Target, the enamine deaminase RidA from Mesorhabditis (possibly one domain of the protein): MKRVINSSKVPSISAPLSQAIQAGDFIFVSGQVGRESNGDLGKTVERQVELALRHIESILHEVGATMENVVKVSVWLADIKSAPSMNLIYKKFFSNNPPARAAYQVAKLPMDACVEIEAIAHLPKKSKL

Starting binder, a 123-residue nanobody: QVQLVESGGGLAKPGGSLRLSCVATGTVGKMVYMGWYRQAPGKDRELVAEISGARYAVYADSVKGRFTISRDDAKNAVYLQMSDLKSEDTAVYYCNIEVYYYSKGYGYRDDYWGQGTRVTVSS

In silico complex, binder last:
Amino acid sequence: MKRVINSSKVPSISAPLSQAIQAGDFIFVSGQVGRESNGDLGKTVERQVELALRHIESILHEVGATMENVVKVSVWLADIKSAPSMNLIYKKFFSNNPPARAAYQVAKLPMDACVEIEAIAHLPKKSKL
Amino acid sequence: QVQLVESGGGLAKPGGSLRLSCVATGTVGKMVYMGWYRQAPGKDRELVAEISGARYAVYADSVKGRFTISRDDAKNAVYLQMSDLKSEDTAVYYCNIEVYYYSKGYGYRDDYWGQGTRVTVSS
């Protein structure tokens, strides 16, 4: 059974997607672009990374998960040369046993964003540990 | 630990209504998913309805349009308004609440079940 997760703290989008889906012990978070609360993109790649990661965090908090629950991240960059700038912000969110990660340069992102980030989290039952 | 107190079951005639209630006490975390399951004699337990903290509700096909789930977070309660009852709705109804909590910054979940409340629909 899949469960739809939605956070009102994340700017809405009309595309045919859920912000996240929980299936069993796993949460699949849709790719996030770094939008301010008014819907505009952050002005720098660093700001966009920060916003995208905070959106992921807000979505996870809806079901009691945290960034510590994240096990896989995909980072899509408009320009791979931005990876060092991305990493400077990224490490603030994943400092302890960081998740598995892939980072790619892509031809184009929605809204001409500099970055898009998706995540998979693991939210286990405590009684099984 | 968490204790669930169910009420509102009983006997109804076809076309009638009942309202089930489930109140949780002793919570140790965030109650995110709250729901109702049912089990008829000789059948497997099935989901009837579930509601998230964001108020997204899911229903079994057999009850869509007849049953409504709601929650009251201030009272730690979940409700099932059952209308247009049919003999096929006869079952023991179980409350289920999934509690989410943190340990050392890592999120975990557990679920809790009520003891059940009987609903009988007969002419």
């Amino acid at each position: 059974m899949k469960r739809v997760i939605n956070s009102s703290k994340v700017p809405s989008i009309s595309a045919p997607l859920s912000q996240a889906i929980q299936a069993g012990d796993f949460i699949f978070v849709s790719g996030q672009v770094g939008r301010e609360s008014n819907g505009d993109l952050g002005k720098t790649v660093e700001r966009q990374v920060e916003l995208a990661l905070r959106h992921i965090e807000s979505i996870l908090h809806e079901v009691g998960a945290t960034m510590e629950n994240v096990v896989k991240v995909s980072v899509w960059l408009a320009d791979i040369k931005s990876a060092p700038s991305m990493n400077l912000i990224y490490k603030k969110f994943f400092s302890n046993n960081p998740p598995a990660r892939a980072a790619y340069q892509v031809a184009k992102l929605p809204m001409d964003a500099c970055v898009e980030i998706e995540a998979i989290a693991h939210l286990p039952k405590k009684s099984k540990l | 630990q968490v204790q669930l107190v169910e009420s509102g079951g009983g006997l109804a005639k076809p076309g009638g209504s009942l309202r089930l209630s489930c109140v949780a006490t002793g919570t140790v975390g965030k109650m995110v998913y709250m729901g109702w399951y049912r089990q008829a004699p000789g059948k497997d337990r099935e989901l009837v309805a579930e509601i998230s903290g964001a108020r997204y509700a899911v229903y079994a096909d057999s009850v869509k349009g007849r049953f409504t789930i709601s929650r009251d977070d201030a009272k730690n309660a979940v409700y099932l308004q059952m209308s247009d009852l049919k003999s096929e709705d006869t079952a023991v109804y179980y409350c289920n609440i999934e509690v989410y909590y943190y340990s050392k910054g890592y999120g975990y979940r557990d679920d809790y079940w009520g003891q059940g409340t009987r609903v009988t629909v007969s002419s």

The site comprised the target's N-terminal segment around Arg3, residues Gln22 to Asp25, the helices and connecting loop from His61 to Asn69, and the lysine-rich tail from His122 onward. Numbering is sequential along each chain and follows no antibody scheme. All structures and changes in binding were computed, and none was measured. Each variant was compared with the parent sequence, meaning the best design at that point.

In the presence of Tyr56Leu, Tyr101Leu and Arg109Lys, predicted binding appeared unaffected. Leu56 in CDR2 gained contact with target Val4, and Leu101 in CDR3 settled against target Lys126. Lys109, also in CDR3, kept the arginine's salt bridge to target Asp25 but lost its hydrogen bond to the Leu123 backbone, while binder Tyr106 lost its hydrogen bonds to target His122. Gains and losses may have cancelled, and the parent sequence was retained.

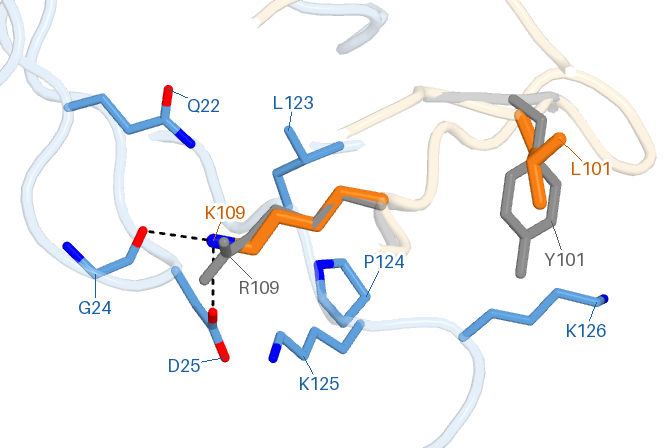
Arg109Lys and Tyr101Leu near target Asp25, Leu123 and Lys126, with old side chains in gray, new ones in orange and target residues in blue. These views use one predicted model apiece and draw its polar contacts as dashes; the discussion ignores those that don't recur across predictions.

Tyr33Met, Tyr101Asp and Tyr106Val together produced a large predicted loss of affinity, and the complex could not be modelled reliably. In the parent sequence, Tyr33 in CDR1 lay against target Arg3 and Val63 and hydrogen-bonded to Gln22. Tyr106 covered target Glu68, Asn69 and Pro124, whereas Tyr101 only grazed Lys126. Removing two well-engaged aromatic rings was a plausible cause, and the variant was discarded.

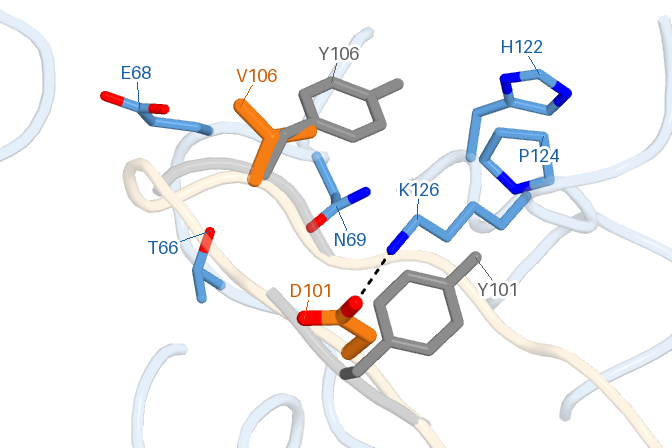
Tyr106Val and Tyr101Asp with target Glu68, Asn69, His122, Pro124 and Lys126.

Introduced into CDR3, Tyr108Leu, Arg109Gln and Asp111Gln were a major setback for predicted binding and were not kept. No dependable binding geometry emerged. Tyr108 had rested on target Pro124, Lys126 and Leu129, while Arg109 and Asp111 had formed salt bridges with target Asp25 and Lys125, respectively. A smaller side chain and two neutral amides probably weakened the hold on this region.

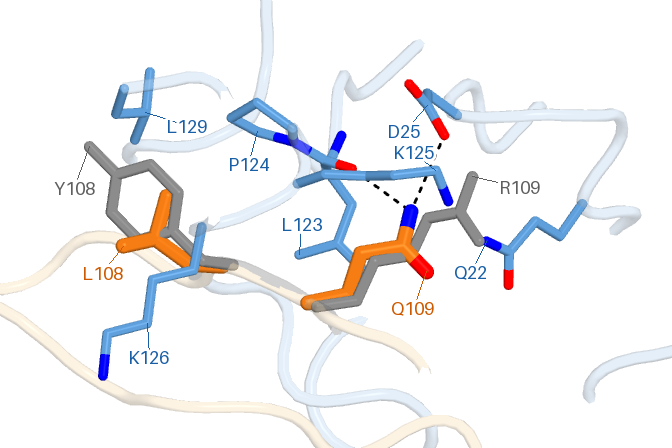
Arg109Gln and Tyr108Leu beside target Asp25 and the tail from Leu123 to Lys126.

With Ser103Gln, Arg109Asn and Asp110Trp, modelled binding appeared diminished. The short, neutral Asn109 preserved main-chain pairing with target Pro124 and Lys126 but lost the Asp25 salt bridge and the bonds to the Gly24 and Leu123 backbone. Trp110 exchanged a hydrogen bond to target Ser127 for contact with Lys126 and Lys128, and position 103 remained unengaged. A new salt bridge from binder Glu98 to target Lys125 apparently did not compensate, and the parent sequence stood.

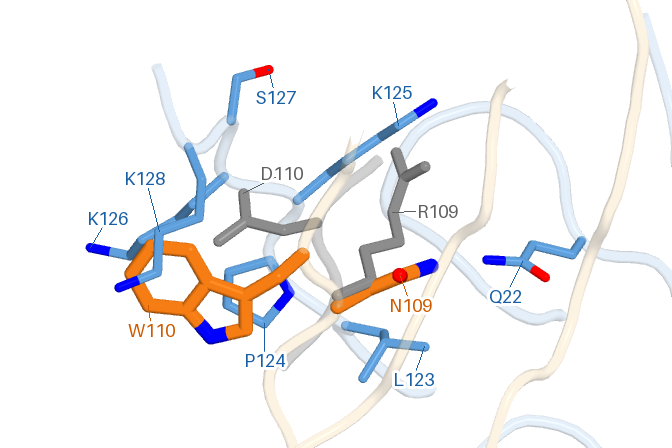
Arg109Asn and Asp110Trp along target residues Leu123 to Lys128.

A possible affinity loss was predicted for Glu50Arg, Tyr56Arg and Gly105Tyr, which were set aside. The placement of the binder was uncertain, so only the former contacts were informative. Glu50 in CDR2 had paired with target Arg3, which an arginine would be expected to repel. Gly105 in CDR3 had bonded to target Thr66 through its backbone, where a bulky ring might fit poorly, and Tyr56 had made no lasting contact.

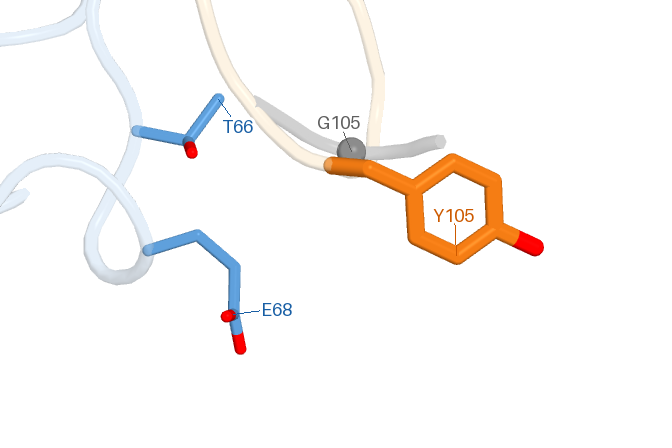
Gly105Tyr near target Thr66 and Glu68.

The CDR2 replacements Ala54Thr and Tyr56Ile improved predicted binding, and this variant became the parent sequence. Ile56 lay against target Val4, which the tyrosine had not consistently reached, making a favorable aliphatic pairing. Thr54 remained peripheral, brushing target Glu62 as well as Asn6. The Val4 contact may have helped, but the two replacements were not separated.

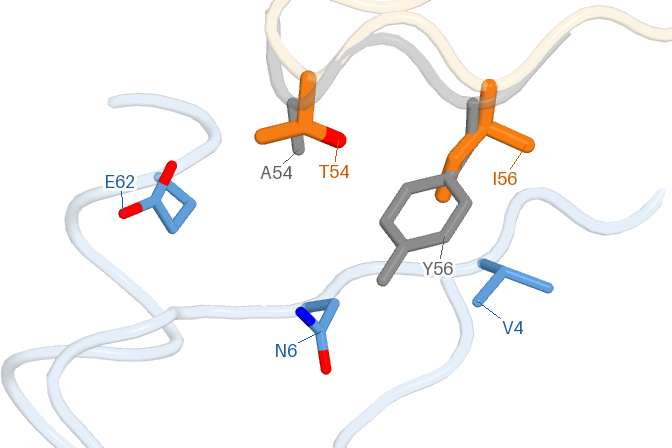
Tyr56Ile and Ala54Thr with target Val4, Asn6 and Glu62.

In the presence of Tyr33Gln and Tyr106Phe, predicted binding appeared greatly diminished, and neither was retained. Gln33 still touched target Arg3 but lost Val63 and the hydrogen bond to Gln22. Phe106 kept the ring contacts with target Glu68, Asn69 and Pro124 but, lacking a hydroxyl, no longer bonded to the His122 backbone. This suggested that one or both tyrosines mattered for combining a broad surface with a well-placed polar group.

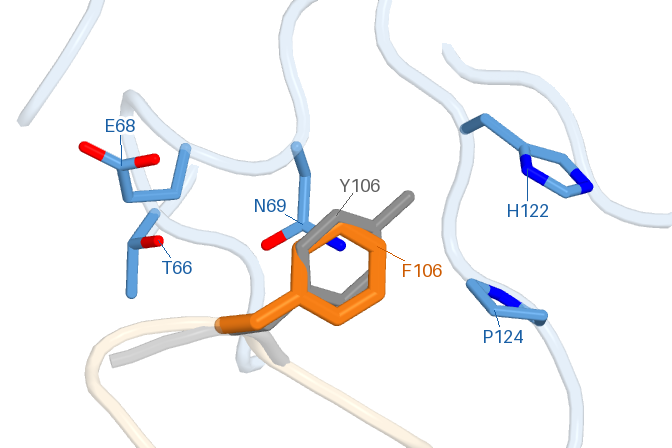
Tyr106Phe among target Glu68, Asn69, His122 and Pro124.

Gly53Ser, Ile56Tyr and Ala57Thr, all in CDR2, registered as a possible affinity loss and were dropped. Positions 53 and 57 had no persistent target contact before or after, and the restored Tyr56 kept contact with target Val4. Elsewhere, binder Lys30 gained a salt bridge to target Glu62, but binder Tyr33 lost its interactions with target Gln22 and Val63. An indirect shift in how the loops were seated may therefore have been responsible.

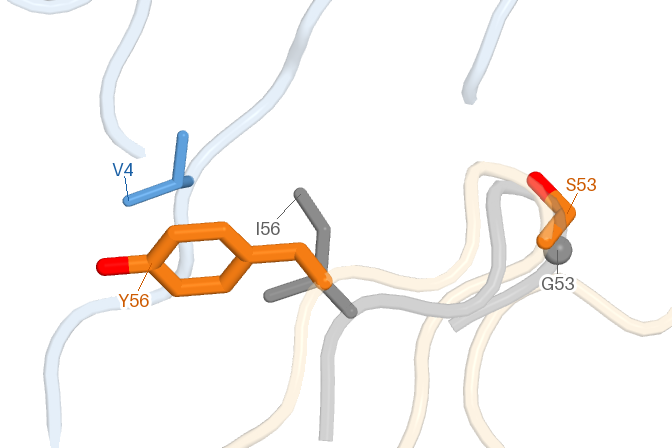
Ile56Tyr and Gly53Ser with target Val4.

Introduced together, Tyr33Gln, Gly105Lys and Asp110Gln were a severe setback in the prediction and gave no trustworthy complex. The variant again removed the ring that met target Arg3, Gln22 and Val63, and it placed a long cationic side chain on the residue bonded to target Thr66. Asp110 had made only marginal contact with target Lys126, so the other replacements were the likelier causes. The parent sequence was unchanged.

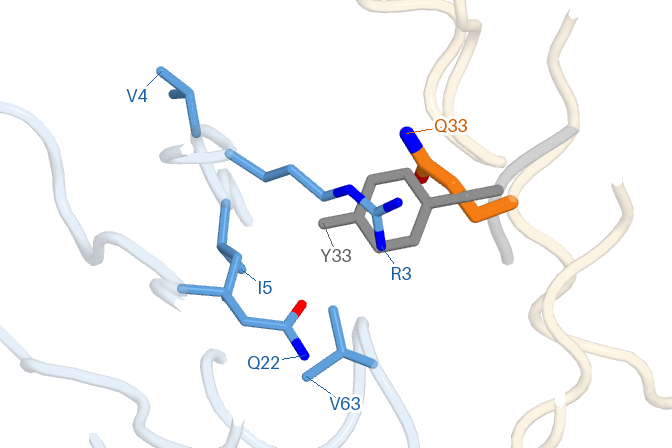
Tyr33Gln with target Arg3, Gln22 and Val63.

With Tyr106Phe, Gly107Ala and Arg109Gln, computed binding appeared much weaker, and the variant was rejected. Ala107 preserved the glycine's backbone hydrogen bond to target Asn69. Phe106 again lost the bond to target His122, while Gln109 kept its main-chain pairing but gave up the interactions with target Asp25 and Gly24. Since packing largely survived, the loss of these specific polar contacts was a reasonable explanation.

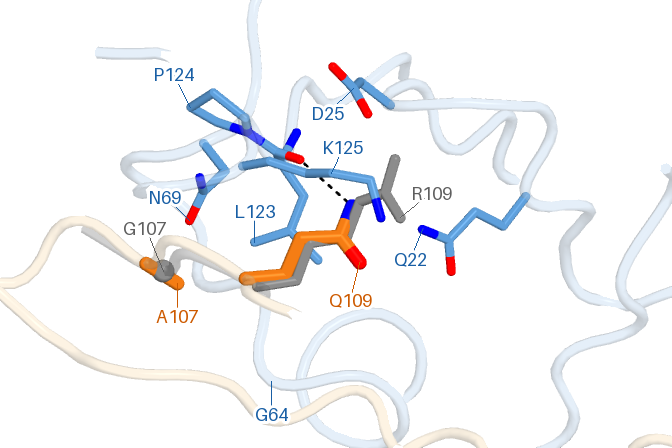
Arg109Gln and Gly107Ala with target Asp25, Asn69, Leu123 and Pro124.

The pair Glu50Arg and Asp111Tyr carried a large predicted affinity loss, with no reliable docking, and was not adopted. Each replacement removed a carboxylate from a salt bridge, Glu50 with target Arg3 and Asp111 with target Lys125. The charge reversal facing Arg3 was likely unfavorable, although its share could not be isolated.

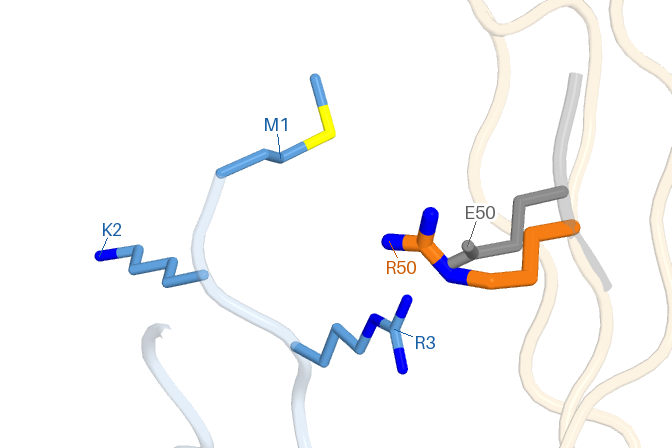
Glu50Arg beside target Met1, Lys2 and Arg3.

Gly105Ser and Asp111Val were a setback for modelled binding and were also left out. Ser105 maintained the backbone bond to target Thr66. Val111 made only glancing contact with target Lys125 in place of the salt bridge, and binder Tyr101 lost contact with target Lys126. Either a looser hold on the tail or reduced flexibility at position 105 could have contributed.

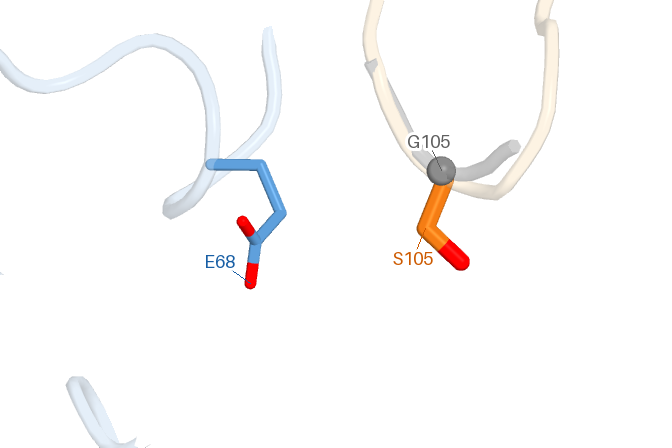
Gly105Ser near target Glu68.

In the presence of Ile56Tyr, Tyr100Val and Tyr102Gln, predicted binding appeared enhanced, and all were carried into the parent sequence. In CDR3, Val100 retained the tyrosine's contacts with target Val63 and Gly64 and added Leu123, suggesting that a compact side chain suited this hydrophobic patch. Gln102 stayed against target Thr66 but lost Gly64. Tyr56 still met target Val4, so isoleucine was not required for that contact.

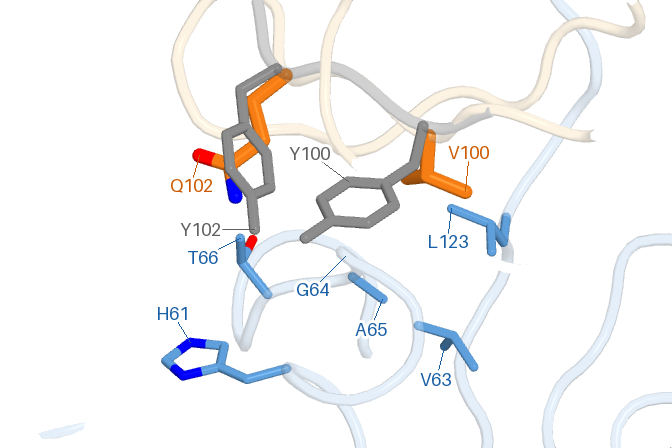
Tyr100Val and Tyr102Gln with target Val63, Gly64, Thr66 and Leu123.

For Val32Arg, Gln102Pro and Arg109Tyr, the prediction was a loss of affinity, and the parent sequence was kept. Arg32 in CDR1 traded nonpolar contact with target Val63 for a hydrogen bond to Gln22, bringing positive charge close to target Arg3. Pro102 lost target Thr66, and Tyr109 lay along the tail without the Asp25 salt bridge. Binder Tyr33 also lost its bond to target Gln22, and Val100 lost target Val63 and Leu123, suggesting a broadly disturbed interface.

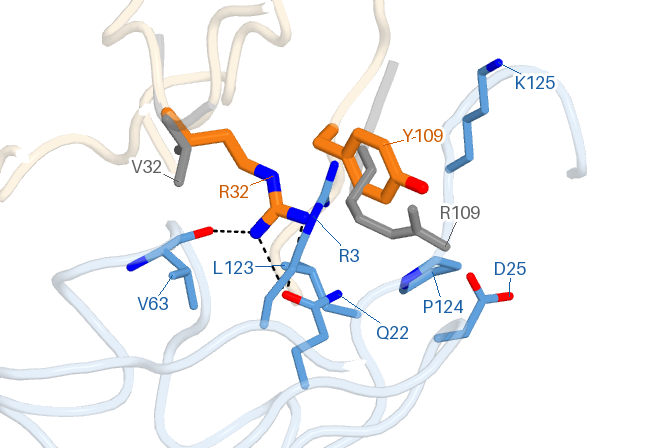
Arg109Tyr and Val32Arg with target Arg3, Gln22, Asp25, Val63 and Leu123.

Introduced into this binder, Met31Leu, Asp110Glu and Asp111Ser were an improvement for predicted binding and defined a new parent sequence. The contacts did not explain the gain. Position 31 in CDR1 stayed unengaged, Glu110 only skimmed target Lys126 where the aspartate had by then paired with Lys128, and Ser111 gave up the salt bridge to target Lys125. Binder Tyr33 also lost target Val63. These salt bridges to the tail thus appeared dispensable, which argued against attributing earlier losses to the charge of Asp111 alone.

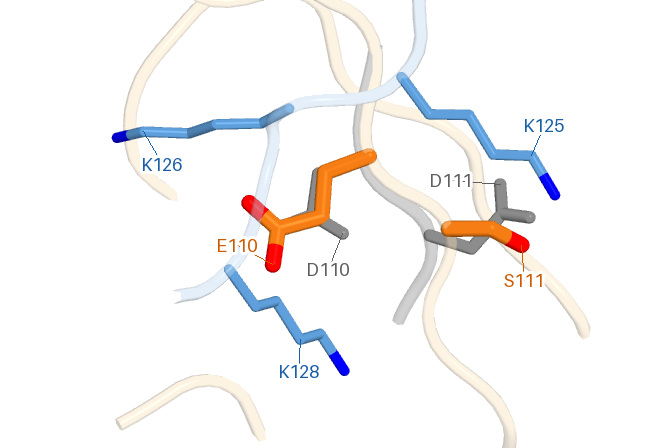
Asp110Glu and Asp111Ser near target Lys125, Lys126 and Lys128.

With Val100Ile and Glu110Ala, predicted binding appeared sharply diminished, and the variant was discarded. Ile100 touched the same target residues as valine (Val63, Gly64 and Leu123), and Ala110 lost only a faint contact with target Lys126. Binder Gln102 left target Thr66, and binder Lys30 shifted from target Glu62 to the His61 backbone. Subtle repositioning or the loss of negative charge near the basic tail may have contributed, but the contacts did not account for so large an effect.

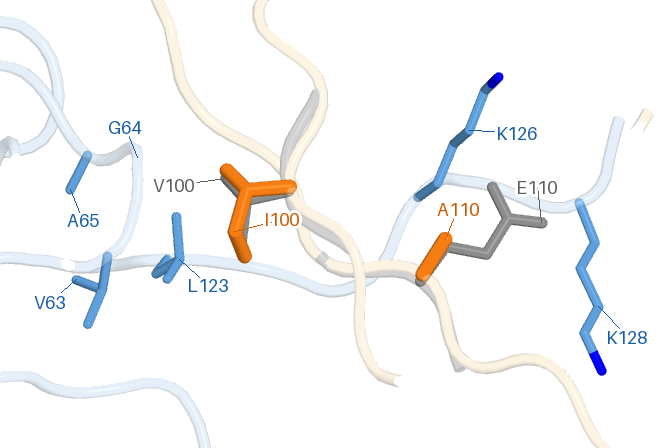
Val100Ile and Glu110Ala with target Val63, Gly64, Leu123 and Lys126.

The best design overall differed from the start by Met31Leu, Ala54Thr, Tyr100Val, Tyr102Gln, Asp110Glu and Asp111Ser. It was predicted to bind far better, with a confidently modelled interface, and had this sequence: QVQLVESGGGLAKPGGSLRLSCVATGTVGKLVYMGWYRQAPGKDRELVAEISGTRYAVYADSVKGRFTISRDDAKNAVYLQMSDLKSEDTAVYYCNIEVVYQSKGYGYRESYWGQGTRVTVSS

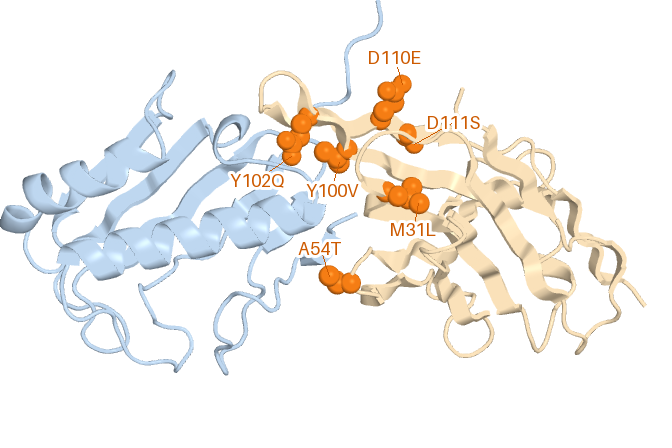
The whole final complex, with the target in pale blue, the binder in pale orange and side chains that differ from the start as orange spheres.

The predictions favored a binder that met target Arg3 with the carboxylates of Glu50 and Glu98, and target Asp25 with a long cationic side chain at position 109 (arginine, or possibly lysine). They favored tyrosine at 33, bonded to target Gln22, and at 106, bonded to target His122. Main-chain hydrogen bonds ran from binder Gly105 and Gly107 to target Thr66 and Asn69, and from Arg109 to the tail, against which Tyr108 rested. The hydrophobic patch at target Val63 and Leu123 appeared to suit the compact binder residues Val32 and Val100, while target Val4 accepted an aliphatic or aromatic partner at 56.

The predictions disfavored variants that added positive charge near target Arg3, neutralized position 109, replaced Tyr33 or Tyr106, or enlarged Gly105, whereas salt bridges from positions 110 and 111 appeared optional. Because every variant combined replacements, these preferences remained inferences rather than isolated effects.